# Fitting an antibody to a charged helical surface

A surface that mixes opposite charges with small nonpolar patches sets a binder two tasks: it must cover the nonpolar side chains while finding partners for the charges it takes out of water. The target here, a bAvd-like domain-containing protein from Candidatus Magasanikbacteria, presents such a site to an antibody Fv. All structures and effects below are predictions from a structural model, plausible but not verified by experiment.

Target sequence: MNTILLQKTYEVYRQVSVEIASFPKFDRYSVGMKIDSASLGLIEAIITAEQAEPILKDRALIEASVKNEVTKIFLRLALERKLIKETNYFVWSGMLVEVGKMIGGWRKSLRAS

Starting antibody: VH: EVQLQQSGPELVKPGASVKMSCKASGYTFTFYNMHWVKQKPGQGLEWIGYIVPRYGKTKYNEKFKGKATLTSDKSSSTAYMELSSLTSEDSAVYYCARANTLDYWGQGTLVTVSA VL: DIVMTQSPATLSVTPGDRVSLSCRASQSISNKVHWYRQKSHESPRLLIKYATLLHSGIPSRFSGSGSGSDFTLSINSVEPEDVGVYYCQNDYTEYLTFGSGTKLEIK

Antibody residues are marked HC (heavy chain) or LC (light chain) and numbered sequentially along each chain. Each trial modifies the working design, the best so far, and is compared with it. Changes are carried forward only where stated.

## The contacts around target Lys85 and Phe90

Trial 1 combines HC Tyr55 to Lys, LC Asp91 to Ser and LC Thr93 to Ala, and is predicted to impair binding severely. Originally, HC Tyr55 rests against target Phe90, while target Lys85 has a salt bridge with LC Asp91 and a backbone hydrogen bond with LC Thr93. The variant cannot be placed reliably, but losing the ring or the acid could each be costly.

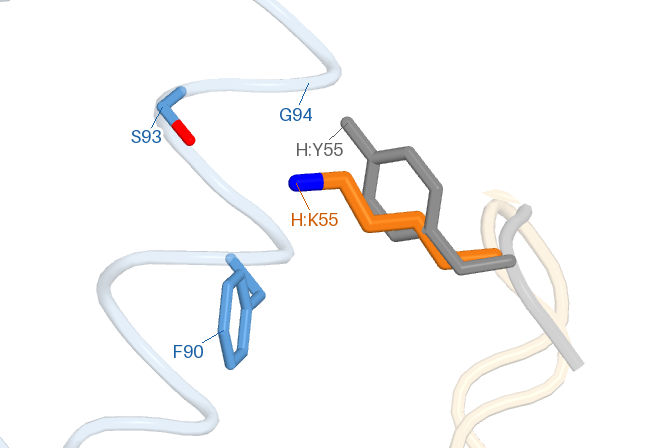
HC Tyr55 to Lys, overlaid on the earlier pose, with the old side chain gray, the new one orange and target Phe90, Ser93 and Gly94 blue. Here and below, any dashes link polar atoms that lie close in one sampled model; some don't hold up in repeat predictions, and the text doesn't count them.

In trial 2, HC Phe31 to Trp, HC Arg54 to Leu and HC Asn100 to Asp give much weaker predicted binding. The original residues respectively contact target Lys8, Glu11 and Met95, pair with target Glu98, and hydrogen-bond to target Gln15. No dependable complex emerges to separate the effects, although leucine cannot replace a salt bridge.

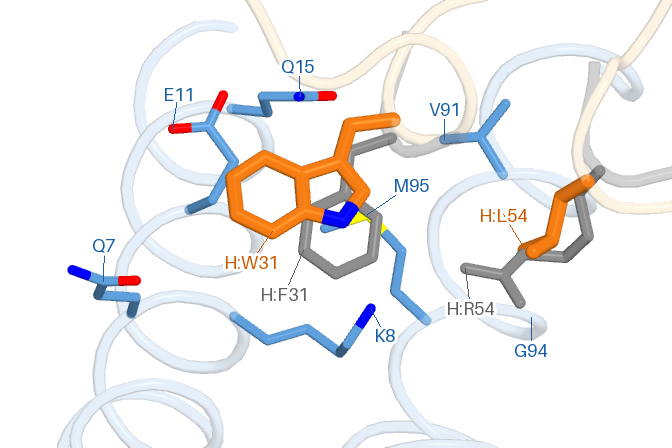
HC Phe31 to Trp and HC Arg54 to Leu, with target Lys8, Glu11, Gly94 and Met95.

Trial 3 changes only LC Asp91 to Gly, and predicted binding falls sharply. The variant has no well-defined position on the target. Losing the salt bridge to target Lys85 is the likely cause, though glycine may also loosen the loop.

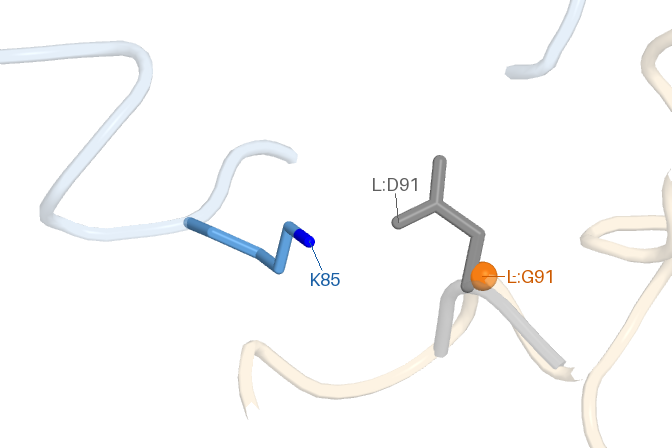
LC Asp91 to Gly, overlaid on the earlier pose beside target Lys85.

With HC Tyr50 to His, HC Val52 to Tyr and LC Asp91 to Gln, trial 4 is predicted to bind far more weakly. Its geometry is uncertain. Both heavy-chain positions originally face target Thr87, but neutralizing the partner of target Lys85 might be explanation enough.

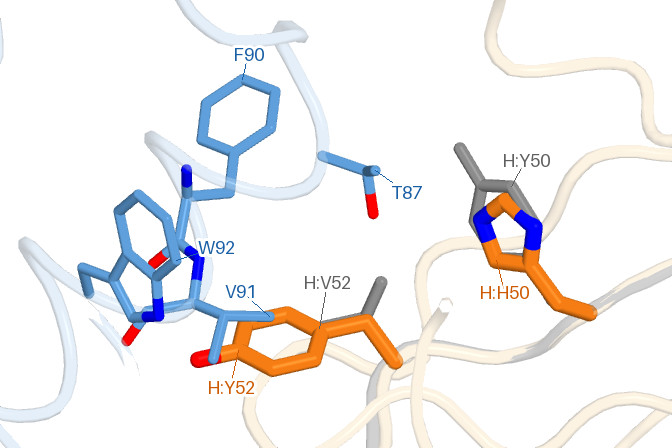
HC Val52 to Tyr and HC Tyr50 to His, overlaid on the earlier pose near target Thr87, Phe90 and Val91.

Trial 5, LC Glu94 to Asp, is predicted to improve binding greatly. The acid, now one methylene shorter, keeps its hydrogen bonds to the backbone of target Glu86 and Thr87. It adds a salt bridge to target Lys85 and another hydrogen bond to target Thr87, while HC Asn100 gains one to target Glu19. Better placement of the carboxylate apparently outweighs its proximity to the negative target Glu86. This variant becomes the working design.

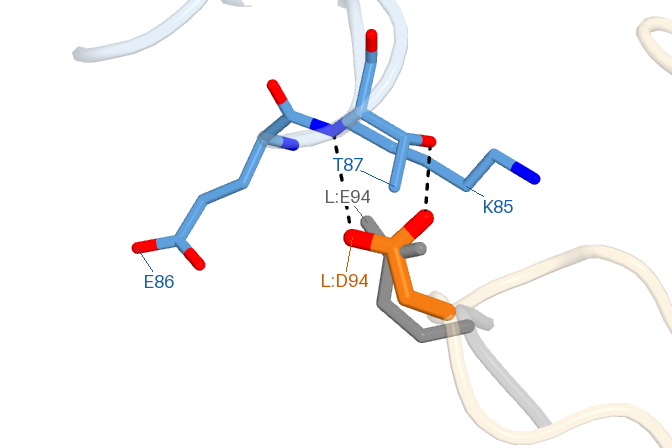
LC Glu94 to Asp, with target Lys85, Glu86 and Thr87.

## The target helix from Lys8 to Ser22

HC Phe31 to Trp, alone in trial 6, leaves predicted binding about the same. The indole covers target Lys8, Glu11 and Met95 as the phenyl ring does, but a backbone hydrogen bond to target Gln15 disappears. The extra ring area seems to offer no net benefit.

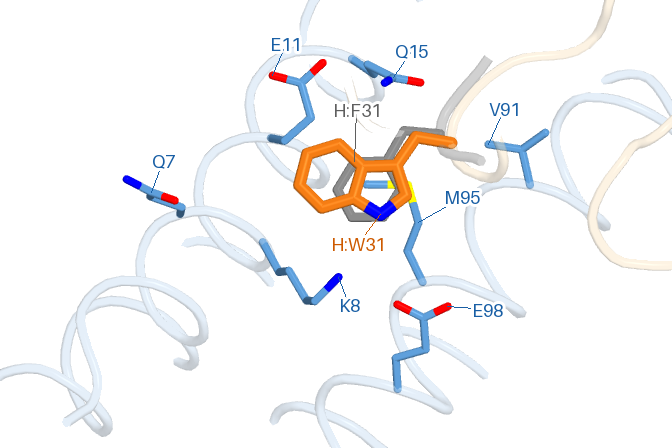
HC Phe31 to Trp, with target Lys8, Glu11, Gln15 and Met95.

Trial 7 brings together HC Phe31 to Leu, HC Tyr50 to Trp and LC Tyr50 to Glu, and is predicted to impair binding. Leucine no longer reaches target Lys8, whereas tryptophan keeps the contact with target Thr87. Glutamate replaces a hydrogen bond and packing at target Glu19 with a like charge. Repulsion is a plausible contributor, but LC Asp94 also loses its salt bridge.

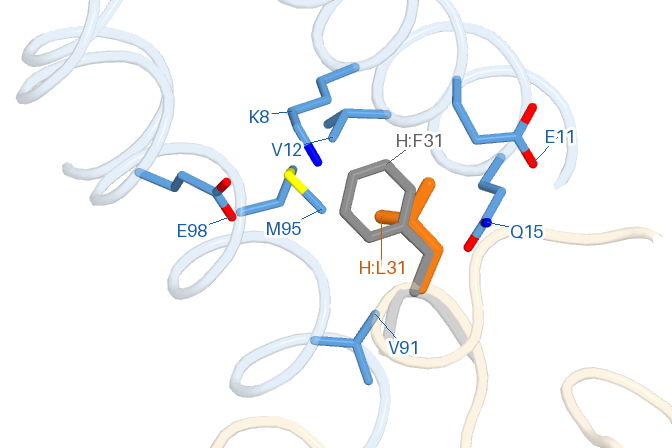
HC Phe31 to Leu, with target Lys8, Glu11 and Met95.

For trial 8, HC Val52 to His, LC Tyr50 to Gln and LC Asp91 to Asn, the prediction is much weaker binding. The new contacts cannot be assigned. Asparagine has the size of aspartate without its charge, which fits a need for an acid beside target Lys85, although the other changes may contribute.

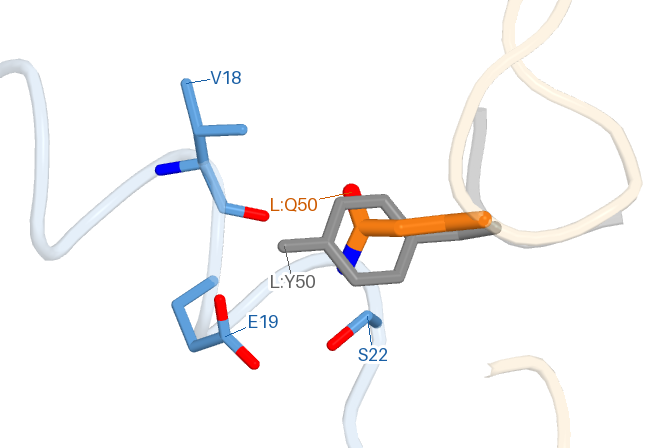
LC Tyr50 to Gln, overlaid on the earlier pose near target Val18, Glu19 and Ser22.

Trial 9 changes LC Tyr50 to Arg, with essentially no effect on predicted binding. Arginine forms a salt bridge with target Glu19 and touches target Val18, replacing tyrosine's hydrogen bond and packing. HC Phe31 and HC Tyr32 meanwhile lose their packing against target Glu11, so gains and losses may cancel.

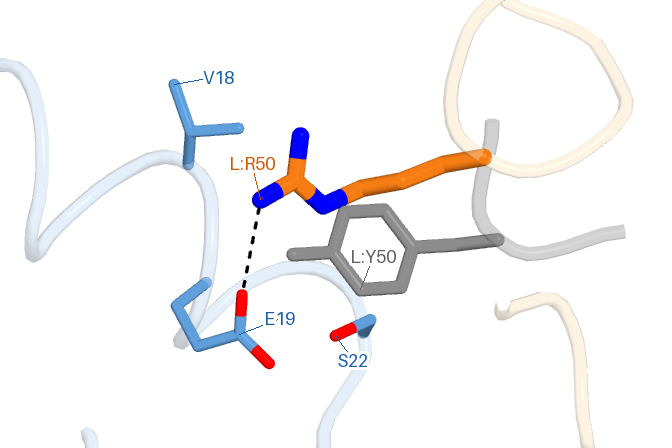
LC Tyr50 to Arg, with target Val18, Glu19 and Ser22.

## The second heavy-chain loop and the partners of target Glu19

Trial 10 joins HC Phe31 to Trp, HC Val52 to Ile and LC Lys32 to His, and is predicted to bind more tightly. Where valine only grazes the target, isoleucine's extra carbon lets it settle against target Thr87 and Phe90. Histidine offers target Glu19 a hydrogen bond in place of lysine's salt bridge, and tryptophan covers the same patch as phenylalanine. Elsewhere, HC Lys59 pairs with target Glu86, and HC Asn100 switches from target Glu19 to Thr87. Fuller packing may explain the gain, though this trial isolates no single change. All three enter the working design.

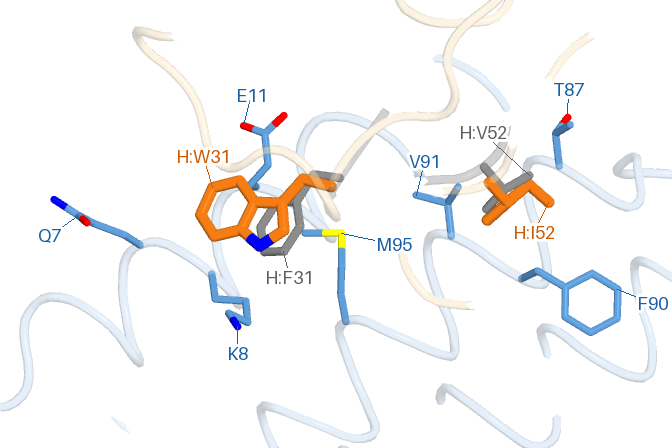
HC Phe31 to Trp and HC Val52 to Ile, with target Lys8, Glu11, Thr87, Phe90 and Met95.

In trial 11, LC Ile29 to Val, LC Tyr50 to Arg and LC Thr93 to Asp are predicted to weaken binding. Neither residue at LC position 29 steadily touches the target. Arginine and aspartate form salt bridges with target Glu19 and Lys82, respectively, but HC Lys59 loses its own, and HC Asn33 and HC Ile52 lose contact with target Thr87. The new ion pairs seem to come at the expense of the heavy chain's fit.

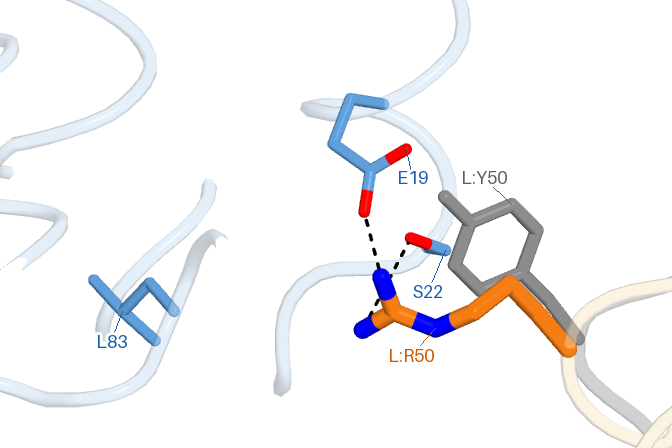
LC Tyr50 to Arg near target Glu19, Ser22 and Leu83, with the old antibody overlaid on the new pose.

Trial 12, comprising HC Arg54 to Leu, HC Thr101 to Tyr and LC Tyr50 to Arg, is predicted to impair binding greatly. The new tyrosine and arginine both engage target Glu19. Leucine still touches target Gly94 but gives up the hydrogen bond to its backbone and the salt bridge to target Glu98. The pairing of HC Lys59 with target Glu86 also breaks, and these losses probably dominate.

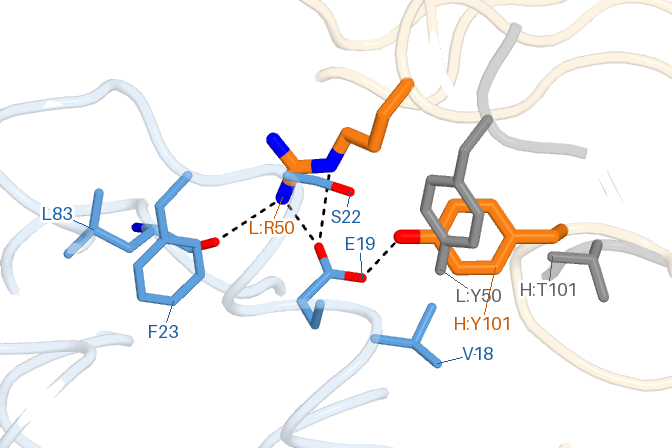
LC Tyr50 to Arg and HC Thr101 to Tyr, with target Val18, Glu19 and Ser22.

HC Tyr55 to Leu, LC His32 to Ser and LC Tyr50 to Asp make up trial 13, which is predicted to bind far more weakly. No reliable arrangement is found. The changes remove a ring from beside target Phe90 and replace both hydrogen-bond partners of target Glu19, one with an acid that could repel it.

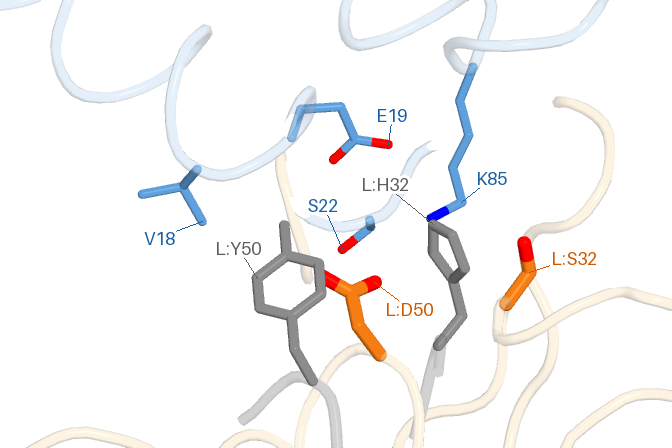
LC Tyr50 to Asp and LC His32 to Ser, with target Val18, Glu19, Ser22 and Lys85.

Trial 14 makes the changes HC Asn33 to Ile, HC Arg54 to Gln and LC Asp94 to Glu, at a large cost in predicted binding. Isoleucine preserves the contact with target Thr87, but glutamine reduces the salt bridge with target Glu98 to a hydrogen bond. The longer LC Glu94 loses its hydrogen bonds to target Thr87 while staying near the negative target Glu86. Given trial 5, this reversal probably explains part of the loss.

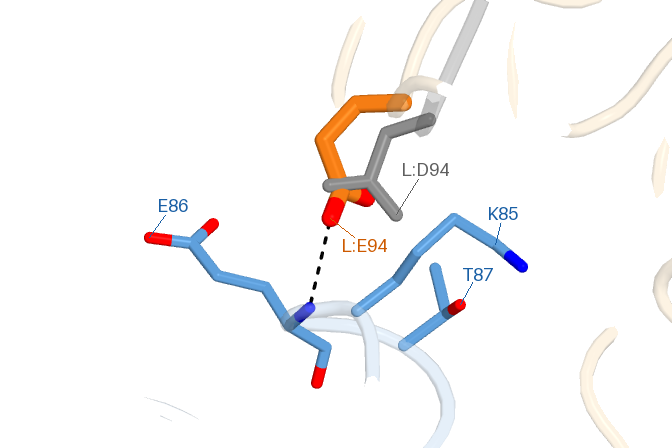
LC Asp94 to Glu, with target Lys85, Glu86 and Thr87.

## The patch around target Met95

Trial 15 returns HC Trp31 to Phe and is predicted to improve binding. The smaller ring retains target Lys8, Glu11 and Met95 and adds Glu98, while HC Thr28 gains a hydrogen bond to target Lys8. The two rings are comparable in trial 6, so the preference appears to depend on the surrounding interface. The gain in trial 10 therefore seems to belong to HC Ile52, LC His32 or both. The working design adopts phenylalanine.

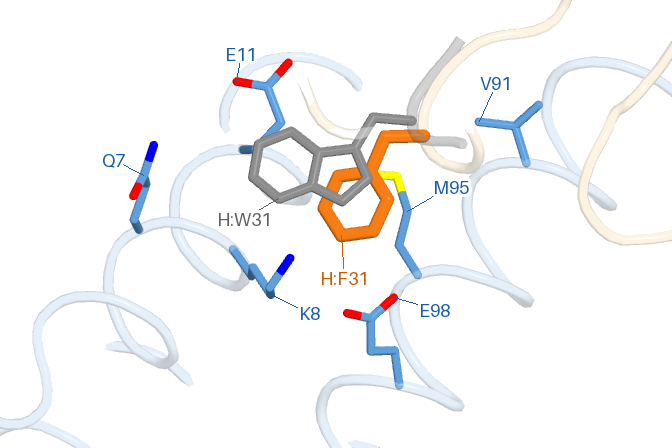
HC Trp31 to Phe, with target Lys8, Glu11, Met95 and Glu98.

In trial 16, HC Phe31 to Ser is predicted to impair binding severely. Serine touches only target Met95, and the hydrogen bonds from HC Thr28 to target Lys8 and HC Tyr32 to target Gln15 vanish. A small polar group presumably cannot cover the hydrocarbon portions of the surrounding charged side chains as a ring does.

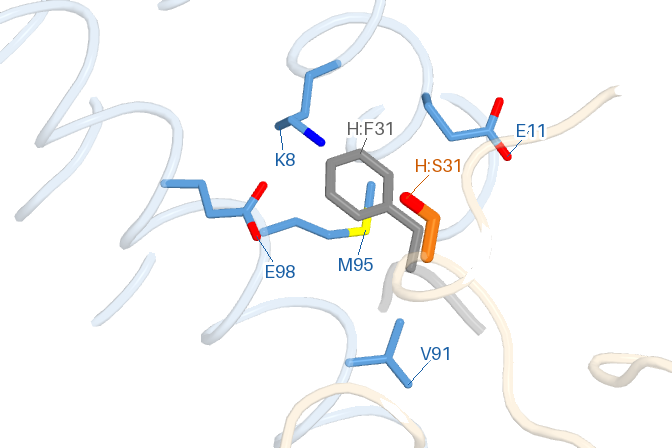
HC Phe31 to Ser, with target Lys8, Glu11, Met95 and Glu98.

## The interface as a whole

The best design comes from trial 15 and is predicted to bind much more tightly than the starting antibody, with a confidently modelled interface. Its net changes are HC Val52 to Ile, LC Lys32 to His and LC Glu94 to Asp.

Final antibody: VH: EVQLQQSGPELVKPGASVKMSCKASGYTFTFYNMHWVKQKPGQGLEWIGYIIPRYGKTKYNEKFKGKATLTSDKSSSTAYMELSSLTSEDSAVYYCARANTLDYWGQGTLVTVSA VL: DIVMTQSPATLSVTPGDRVSLSCRASQSISNHVHWYRQKSHESPRLLIKYATLLHSGIPSRFSGSGSGSDFTLSINSVEPEDVGVYYCQNDYTDYLTFGSGTKLEIK

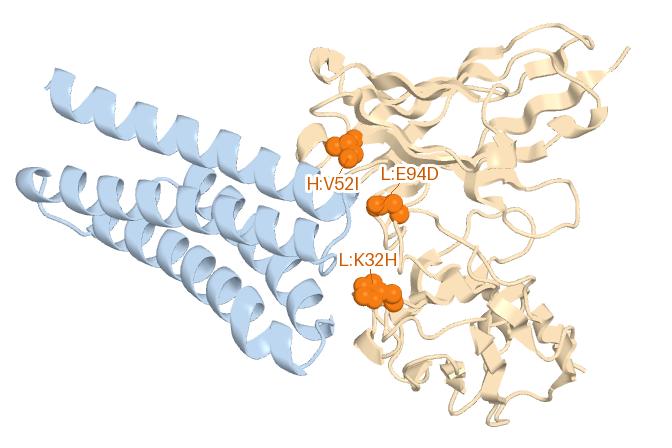
The final complex, with the target pale blue, the antibody pale orange and side chains that differ from the start as orange spheres.

Around target Lys85 to Thr87, the predictions favor two short acids: LC Asp91 for its salt bridge and LC Asp94 for its hydrogen bonds. Over target Met95 they favor an aromatic ring at HC position 31, preferably phenylalanine. With less certainty, because the evidence comes from combined changes, they support packing by HC Ile52 and HC Tyr55 against target Phe90, a positive HC Arg54 beside target Glu98, and hydrogen-bond donors such as LC His32 and LC Tyr50 at target Glu19.

The predictions argue against neutralizing LC Asp91, lengthening LC Asp94 or placing a small polar residue at HC position 31, and probably against an acid at LC position 50. They give little reason to add a salt bridge where it displaces existing packing.